# Reshaping a Nanobody Surface Against a Putative Acyltransferase

The target is a putative acyltransferase, and the sequence shown may be only one domain of it. The binder is a nanobody, numbered here straight along its chain.

Target sequence: MSKEIYIRQYLQEDFERLCQIHDPARQEELDLANLSEAFIPLSIAADREGLFDYQILVAEMERFVVGFVAFTDDELAWLYVDREYSRYGIGTALVNVVLKLIDTNDRLEAKKSRESDSFWL

Starting nanobody sequence: QVQLQESGGGLVQAGGSLRLSCAVSGIAVNILDMYWYRQAPGKQRELVAIIGSQNWIFYADSAKGRFTISRDNTKNTVYLQMDNLKPEDTAVYYCNADYGTSSYWGQGTQVTVSS

Folding the sequences together gives this model.
Amino acid sequence: MSKEIYIRQYLQEDFERLCQIHDPARQEELDLANLSEAFIPLSIAADREGLFDYQILVAEMERFVVGFVAFTDDELAWLYVDREYSRYGIGTALVNVVLKLIDTNDRLEAKKSRESDSFWL
Amino acid sequence: QVQLQESGGGLVQAGGSLRLSCAVSGIAVNILDMYWYRQAPGKQRELVAIIGSQNWIFYADSAKGRFTISRDNTKNTVYLQMDNLKPEDTAVYYCNADYGTSSYWGQGTQVTVSS
Repeated sequence: MSKEIYIRQYLQEDFERLCQIHDPARQEELDLANLSEAFIPLSIAADREGLFDYQILVAEMERFVVGFVAFTDDELAWLYVDREYSRYGIGTALVNVVLKLIDTNDRLEAKKSRESDSFWL
Repeated sequence: QVQLQESGGGLVQAGGSLRLSCAVSGIAVNILDMYWYRQAPGKQRELVAIIGSQNWIFYADSAKGRFTISRDNTKNTVYLQMDNLKPEDTAVYYCNADYGTSSYWGQGTQVTVSS
């Protein structure tokens, strides 16, 4: 079994799989916090909470989507990993890609403001 | 001291292939998150691909399906295999690694894709 995690941009056909990942994990999260009645499935929450206003990455293992993250330049808003795949570091991998994408933009701006310093690394 | 050195660039016709190498010295490549970027003249540098120390991989949309990042720990080298090249892939390609608070960059290798 491959242990590689492939991270890519969200595609519309992924949405049903995102629901399958989100709903059980969110229900459990709320149950543990004694907030079981607050559960809203992703099929409703996506529109209500504006999921598609975010940038979305998905993680695949063996061509199967097993996690996703939704983010902006200054917010990690959604992060869910399929509970059957919790021991592969998928959440960490998704966060690392997000941070690098955000950091790349910030680093480029910082290099422009400190041009002389960047030559001496 | 950590050094990165790219090689493998050149002139190629559209539809062709190139394999870029990033040789790393001063540190074992397998503990690094390694990045390929590219920059065309007059444009912002853009991320192409990542290979993480825990073998996680990311491809930007421009690279997906055509480029493959890989790592050879015995040669301490990261590769970018570029297939089905297009003129819009013309750029200087850079490898990059972060270690601690320091960021290390290679000198870049020119890739030119003719139509």

Every structure below, and every verdict on whether an edit helps, hurts or leaves binding alone, is computed rather than measured.

## The CDR2 strand and its neighbours

The first design combines I57P in CDR2 with S103D in CDR3. The modelled interface deteriorates sharply, so the starting nanobody remains the current lead. Ile57 pairs through its backbone with target Ile5 and Ile7, and its side chain lies against target Tyr6. Ser103 has no steady partner. With both edits in place, the model no longer settles on a trustworthy placement. Proline's ring limits backbone hydrogen bonding, which probably hurts here, but this design cannot separate the two edits.

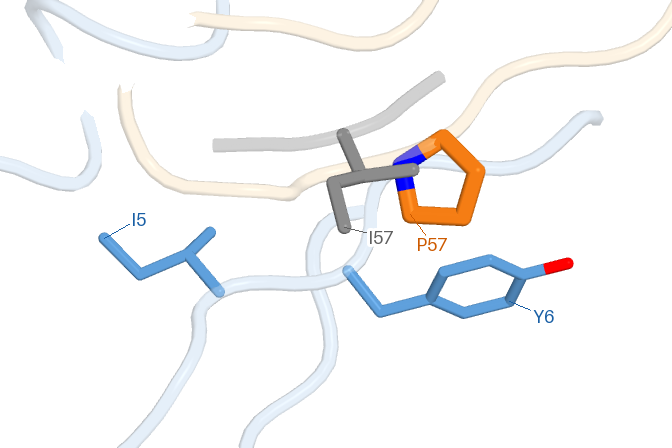
I57P in close-up, with the old side chain in gray, the new one in orange and target Ile5 and Tyr6 in blue. Here and below, any dashes link polar atoms that lie close in one sampled model; the text counts only contacts that most of the models share.

The next design pairs I31S in CDR1 with Y59R in CDR2. Predicted binding is stronger, and this becomes the current lead. Residue 31 touches nothing steadily before or after. Tyr59 only grazes target Ile7, whereas Arg59 forms a backbone-to-backbone hydrogen bond with it. Elsewhere, the binder's Asp33 now packs against target Lys100 and forms a salt bridge with it, while Ile50 loses its packing there. The new pairing of opposite charges may contribute to the gain, though neither edit has been tested alone.

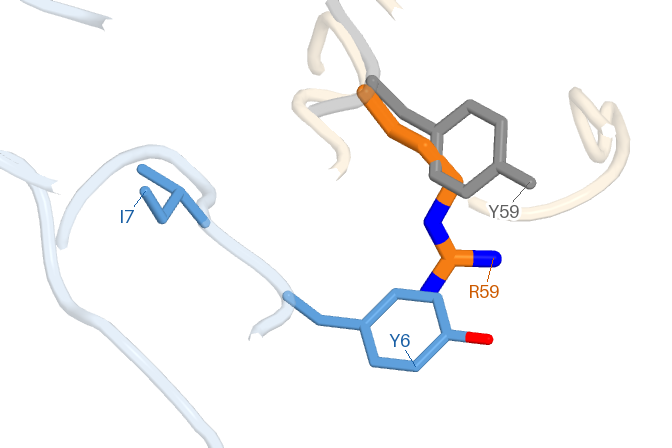
Y59R beside target Tyr6 and Ile7.

I50V trims one CDR2 side chain by a single carbon. The modelled interface deteriorates badly, and the current lead stays. Ile50 has only a light contact with target Lys100, and the valine version yields no reliable placement to compare. So slight a contact does not explain so large a loss.

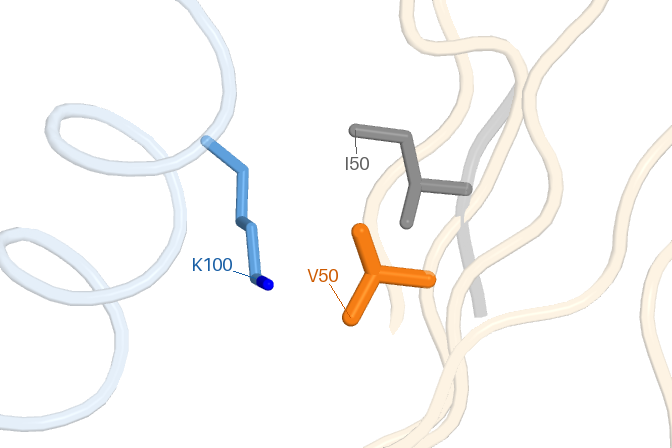
I50V facing target Lys100.

W56F, in CDR2, is joined by T101I in CDR3. Predicted binding is weaker, and the lead is unchanged. Trp56 lies across target Ala93, Asn96, Val97 and Lys100. Phe56 keeps the first three and adds Ile7, but loses Lys100. Residue 101 has no steady contact in either form. Asp33 also loses its packing and salt bridge with Lys100, a plausible source of the decline, although the edits remain unseparated.

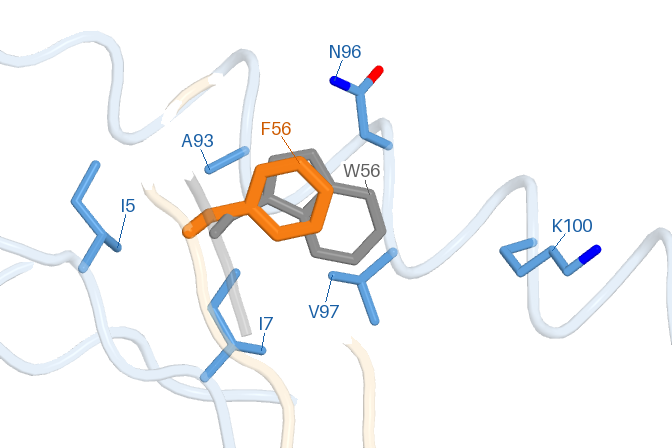
W56F among target Ile5, Ile7, Ala93, Asn96, Val97 and Lys100.

F58I in CDR2 comes with N96W in CDR3. The modelled interface is far worse, and the design is not carried forward. Phe58 packs against target Ile7, Arg8, Gln9, Val97 and Leu101; the binder's own Asn96 merely brushes target Arg107. After the edits, no dependable pose remains. Isoleucine is smaller than phenylalanine and lacks its aromatic ring, so it may fill this greasy site less well, but N96W could share the blame.

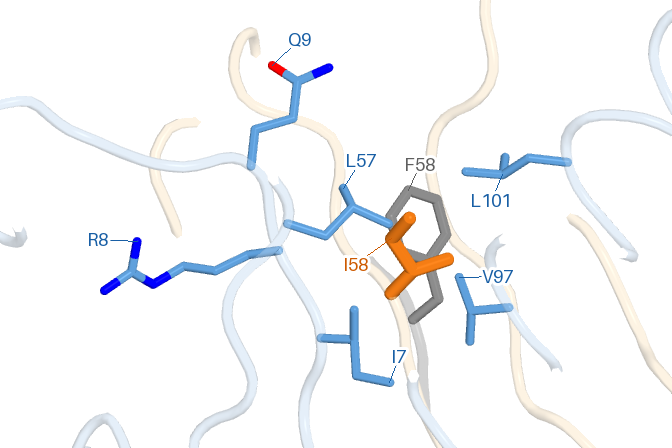
F58I near target Ile7, Arg8, Gln9, Leu57, Val97 and Leu101.

## Asp33 and the CDR3 loop

D33N removes a negative charge from CDR1. Predicted binding is about the same, and the current lead stays. Asp33 packs against target Lys100 and forms a salt bridge with it; Asn33 loses both and lightly touches target Asn96. Meanwhile Tyr37 packs on Lys100, Leu47 on Leu101 and Ile50 on Val97, while Phe58 gives up Leu101. The new packing may offset the lost charge pairing.

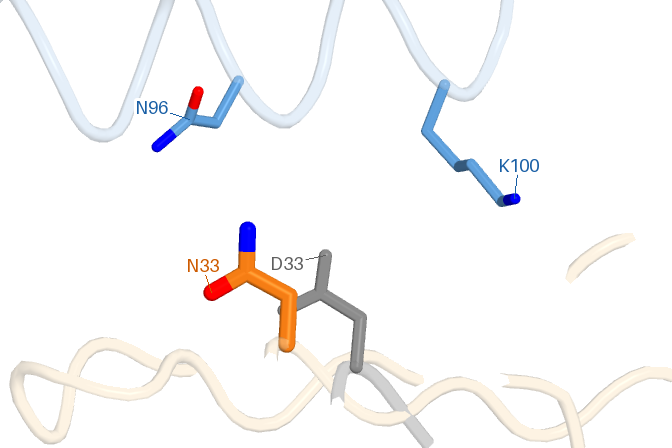
D33N with target Asn96 and Lys100.

S103D now appears alone. It leaves predicted binding essentially level, so the lead does not change. Ser103 grazes target Arg107, and Asp103 has no steady contact at all. Opposite charges could attract here, but the model shows no such pairing. The result makes I57P the likelier cause of the first design's steep loss, although the surrounding sequence has changed since then.

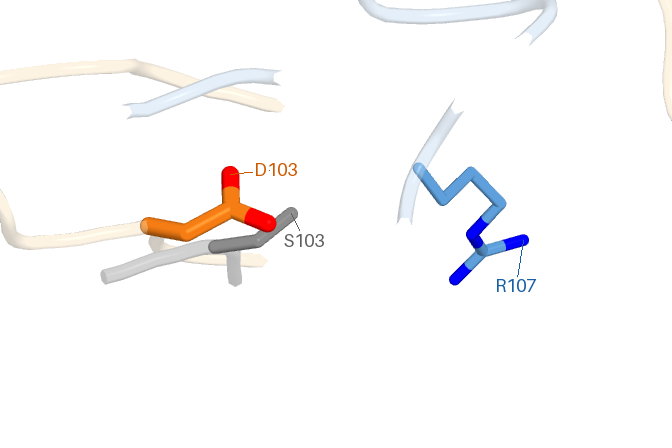
S103D and target Arg107.

D33G and I50T change CDR1 and CDR2 together. The modelled interface deteriorates greatly, and the current lead is kept. Asp33 supplies the packing and salt bridge to target Lys100, which Ile50 touches only lightly. With glycine and threonine there, the model finds no credible arrangement. Since D33N also removes the charge without harm, losing that charge is unlikely to be the whole story; the two edits cannot be told apart here.

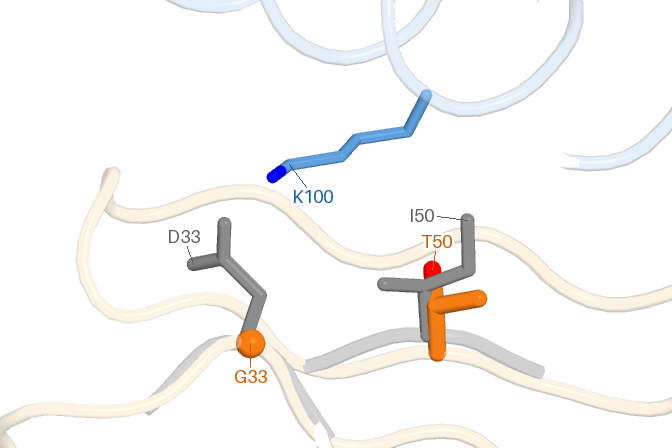
D33G and I50T near target Lys100, with the variant laid onto the earlier design's pose.

## Phe58 against the strand and helix

F58G strips away the side chain of Phe58. Predicted binding is far weaker, and the current lead stands. What disappears is the packing on target Ile7, Arg8, Gln9, Val97 and Leu101, and no confident placement replaces it. As the only edit, it isolates the effect: glycine has no side chain with which to cover this surface, the likely reason for the loss.

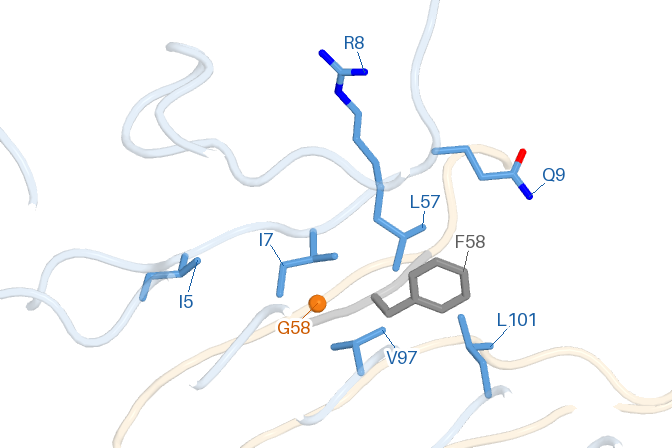
F58G with target Ile5, Ile7, Arg8, Gln9, Leu57, Val97 and Leu101.

Y35W in CDR1 accompanies F58Q in CDR2. Again the modelled interface becomes much worse, and nothing is carried forward. Tyr35 makes slight contact with target Lys100 and Thr104, while Phe58 holds its broad packing. Neither new residue can be placed with confidence. Glutamine swaps an aromatic ring for a polar chain, a poor match for the hydrophobic part of this site, but Y35W may also matter.

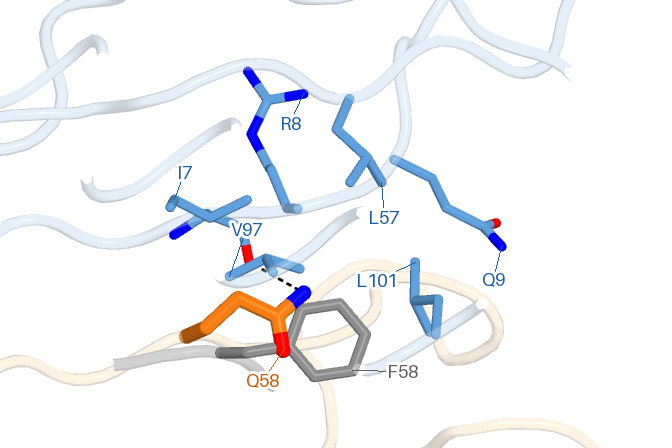
F58Q among target Ile7, Arg8, Gln9, Leu57, Val97 and Leu101.

## Residues 35 and 56 along the helix

Y35R puts a positive charge in CDR1. Predicted binding is stronger, and the design becomes the current lead. Tyr35 only skims target Lys100 and Thr104; Arg35 sits close to the like-charged Lys100, which would ordinarily be unfavourable. Elsewhere, Arg59 starts to pack on target Tyr6. The contacts do not clearly account for the gain.

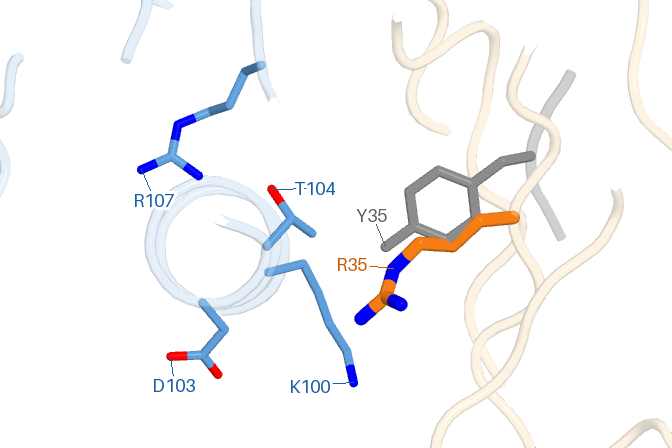
Y35R near target Lys100, Asp103, Thr104 and Arg107.

W56E replaces a large aromatic in CDR2 with an acid. The modelled interface improves, giving a new current lead. Glu56 keeps Trp56's packing on target Ala93, Asn96 and Val97, and adds both packing and a salt bridge with Lys100. The pose shifts: Arg35's side chain now hydrogen-bonds to the backbone of Lys100 and to Thr104, and Ile50 packs on Lys100. Asn55 and Ile57 lose their backbone bonds to Ile5. Attraction between the new acid and the lysine is a reasonable explanation.

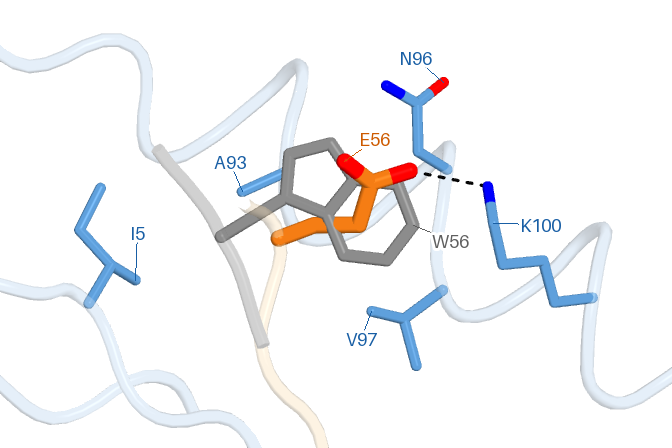
W56E beside target Ile5, Ala93, Asn96, Val97 and Lys100.

R35A and F58V shorten two side chains at once. Predicted binding is far weaker, and the lead remains. Ala35 loses Arg35's hydrogen bonds and just reaches target Lys100. Val58 keeps Ile7 and Val97 but drops Arg8 and Leu101. As the pose moves, Asp33 and Glu56 both lose their salt bridges to Lys100, while Asp98 gains one. Tyr37 bonds to Thr104, and Ile57 regains its backbone bond to Ile5. Less side-chain coverage fits the decline, without showing which edit costs more.

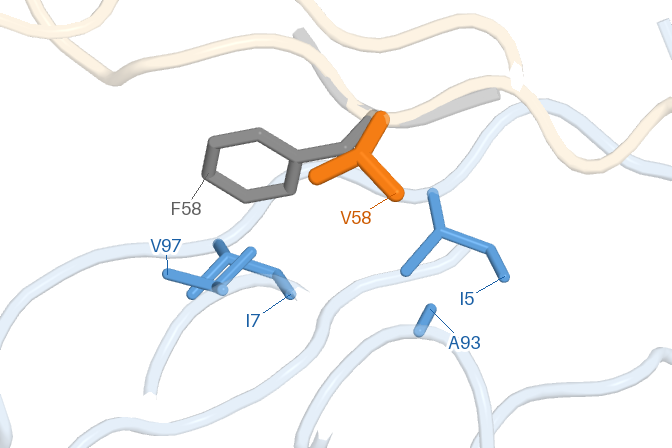
F58V with target Ile5, Ile7, Ala93 and Val97, the old binder laid onto the new pose.

## Across the three loops

F58L keeps position 58 hydrophobic but removes the ring. Predicted binding is weaker, so the current lead stays. Leu58 retains target Ile7 and Val97 and loses Arg8 and Leu101, while Leu47 gains packing on Thr104. The narrower coverage at position 58 probably matters, and here no second edit clouds the comparison.

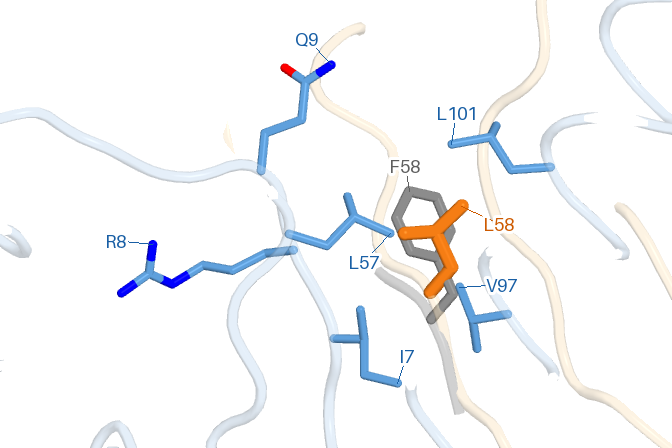
F58L near target Ile7, Arg8, Gln9, Leu57, Val97 and Leu101.

Q54L makes a CDR2 position hydrophobic. The modelled interface deteriorates, and the lead is retained. Gln54 barely meets target Asn96; Leu54 packs on Thr92 and Ala93. The pose shifts, however, and Arg35 trades its hydrogen bonds to Lys100 and Thr104 for packing on Lys100. Glu56 loses Asn96, while Asn55 gains a backbone bond to Ile5 and Ile57 packs on Glu4. The lost polar contacts may outweigh the added packing.

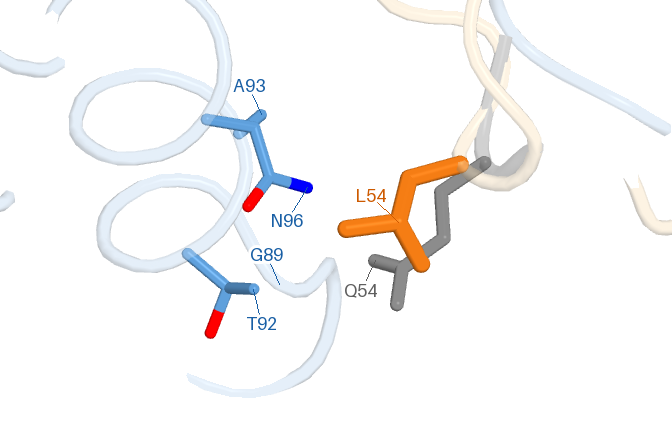
Q54L with target Gly89, Thr92, Ala93 and Asn96, the old binder laid onto the new pose.

L32A shortens a CDR1 side chain. Predicted binding is little changed, and the current lead stays. Residue 32 has no steady target contact in either version. The pose still shifts: Tyr37 packs on and hydrogen-bonds to target Asp106, Leu47 packs there too, and Arg35 loses its bond to Thr104. These gains and losses may roughly balance.

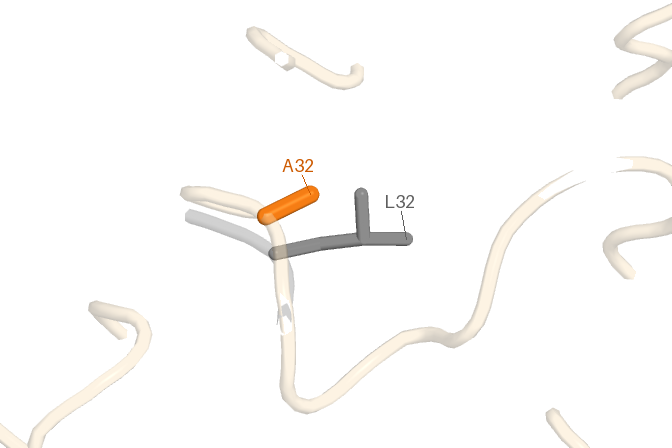
L32A, where no target residue lies close enough to be drawn.

R59Y restores the original tyrosine in CDR2. Predicted binding is weaker, and Arg59 is kept in the lead. Arg59 packs on target Tyr6 and bonds backbone-to-backbone with Ile7; Tyr59 holds neither contact. Arg35 loses its bond to the Lys100 backbone, Glu56 loses Asn96 and Phe58 loses Arg8. Tyr37 bonds to Thr104, Asn55 to Ile5 through the backbone, and Ile57 packs on Glu4. Losing the contacts at position 59 is a likely part of the cost.

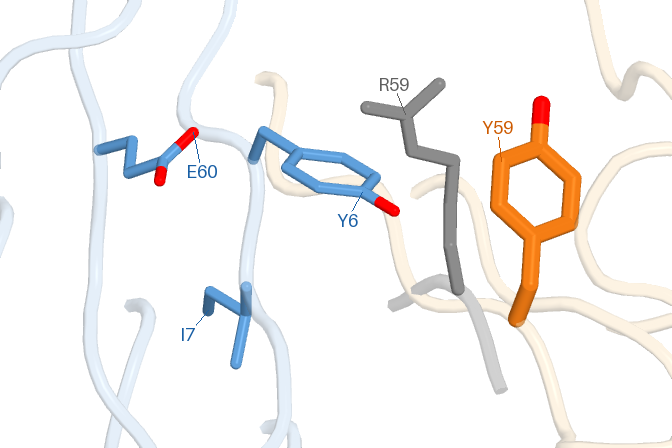
R59Y beside target Tyr6, Ile7 and Glu60.

D33N and R35Y remove two charges from CDR1. Predicted binding is about the same, and the current lead is unchanged. Asn33 only brushes target Asn96, and Tyr35 packs on Lys100 in place of Arg35's hydrogen bonds. With the pose shifted, Glu56 loses its salt bridge to Lys100 and its contact with Asn96, and Phe58 loses Arg8. Tyr37 gains packing on Lys100 and a bond to Thr104, and Ile50 packs on Val97. The new contacts may compensate.

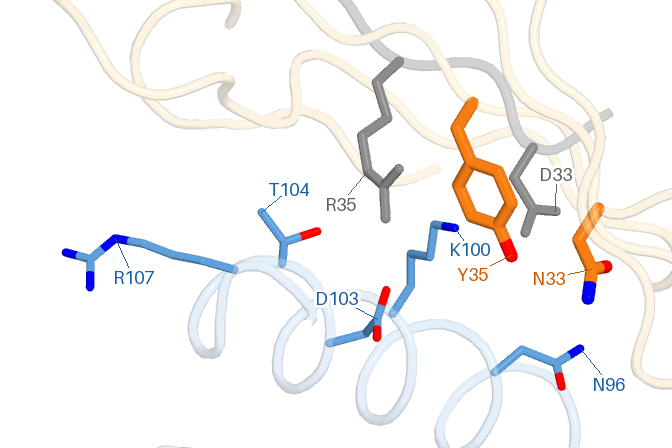
D33N and R35Y near target Asn96, Lys100, Asp103, Thr104 and Arg107.

The best design overall is therefore the one reached with W56E, which carries I31S, Y59R, Y35R and W56E. Its predicted binding is far stronger than that of the starting nanobody.

Final nanobody sequence: QVQLQESGGGLVQAGGSLRLSCAVSGIAVNSLDMRWYRQAPGKQRELVAIIGSQNEIFRADSAKGRFTISRDNTKNTVYLQMDNLKPEDTAVYYCNADYGTSSYWGQGTQVTVSS

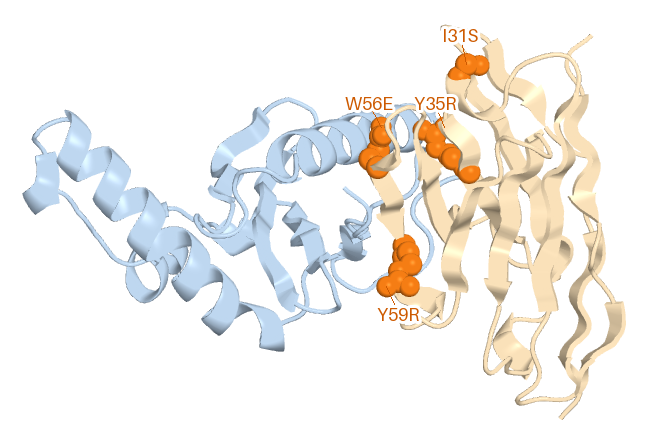
The whole final complex, with the target in pale blue, the binder in pale orange and the side chains that differ from the start as orange spheres.

## What this target wants from a binder

The predictions favor a large aromatic at position 58, against target Ile7, Arg8, Val97 and Leu101. Glycine and leucine each weaken predicted binding alone, leucine less severely; isoleucine, glutamine and valine also fare much worse, though each came with another edit.

Beside it, they favor leaving Ile57 free to pair through its backbone and avoiding proline, a lesson tempered by the paired test. Arg59 is supported by the loss on returning to tyrosine. Ile50 looks sensitive: valine alone is costly, for reasons the contacts leave unclear.

Around target Lys100, an acid at position 56 is favored over tryptophan. Position 33 accepts aspartate or asparagine; glycine failed only alongside I50T. Arginine at 35 helped when introduced, yet tyrosine with D33N later cost nothing, so it seems useful rather than essential. Gln54 is better left polar than made into leucine, while positions 32 and 103 appear tolerant of the single edits tried.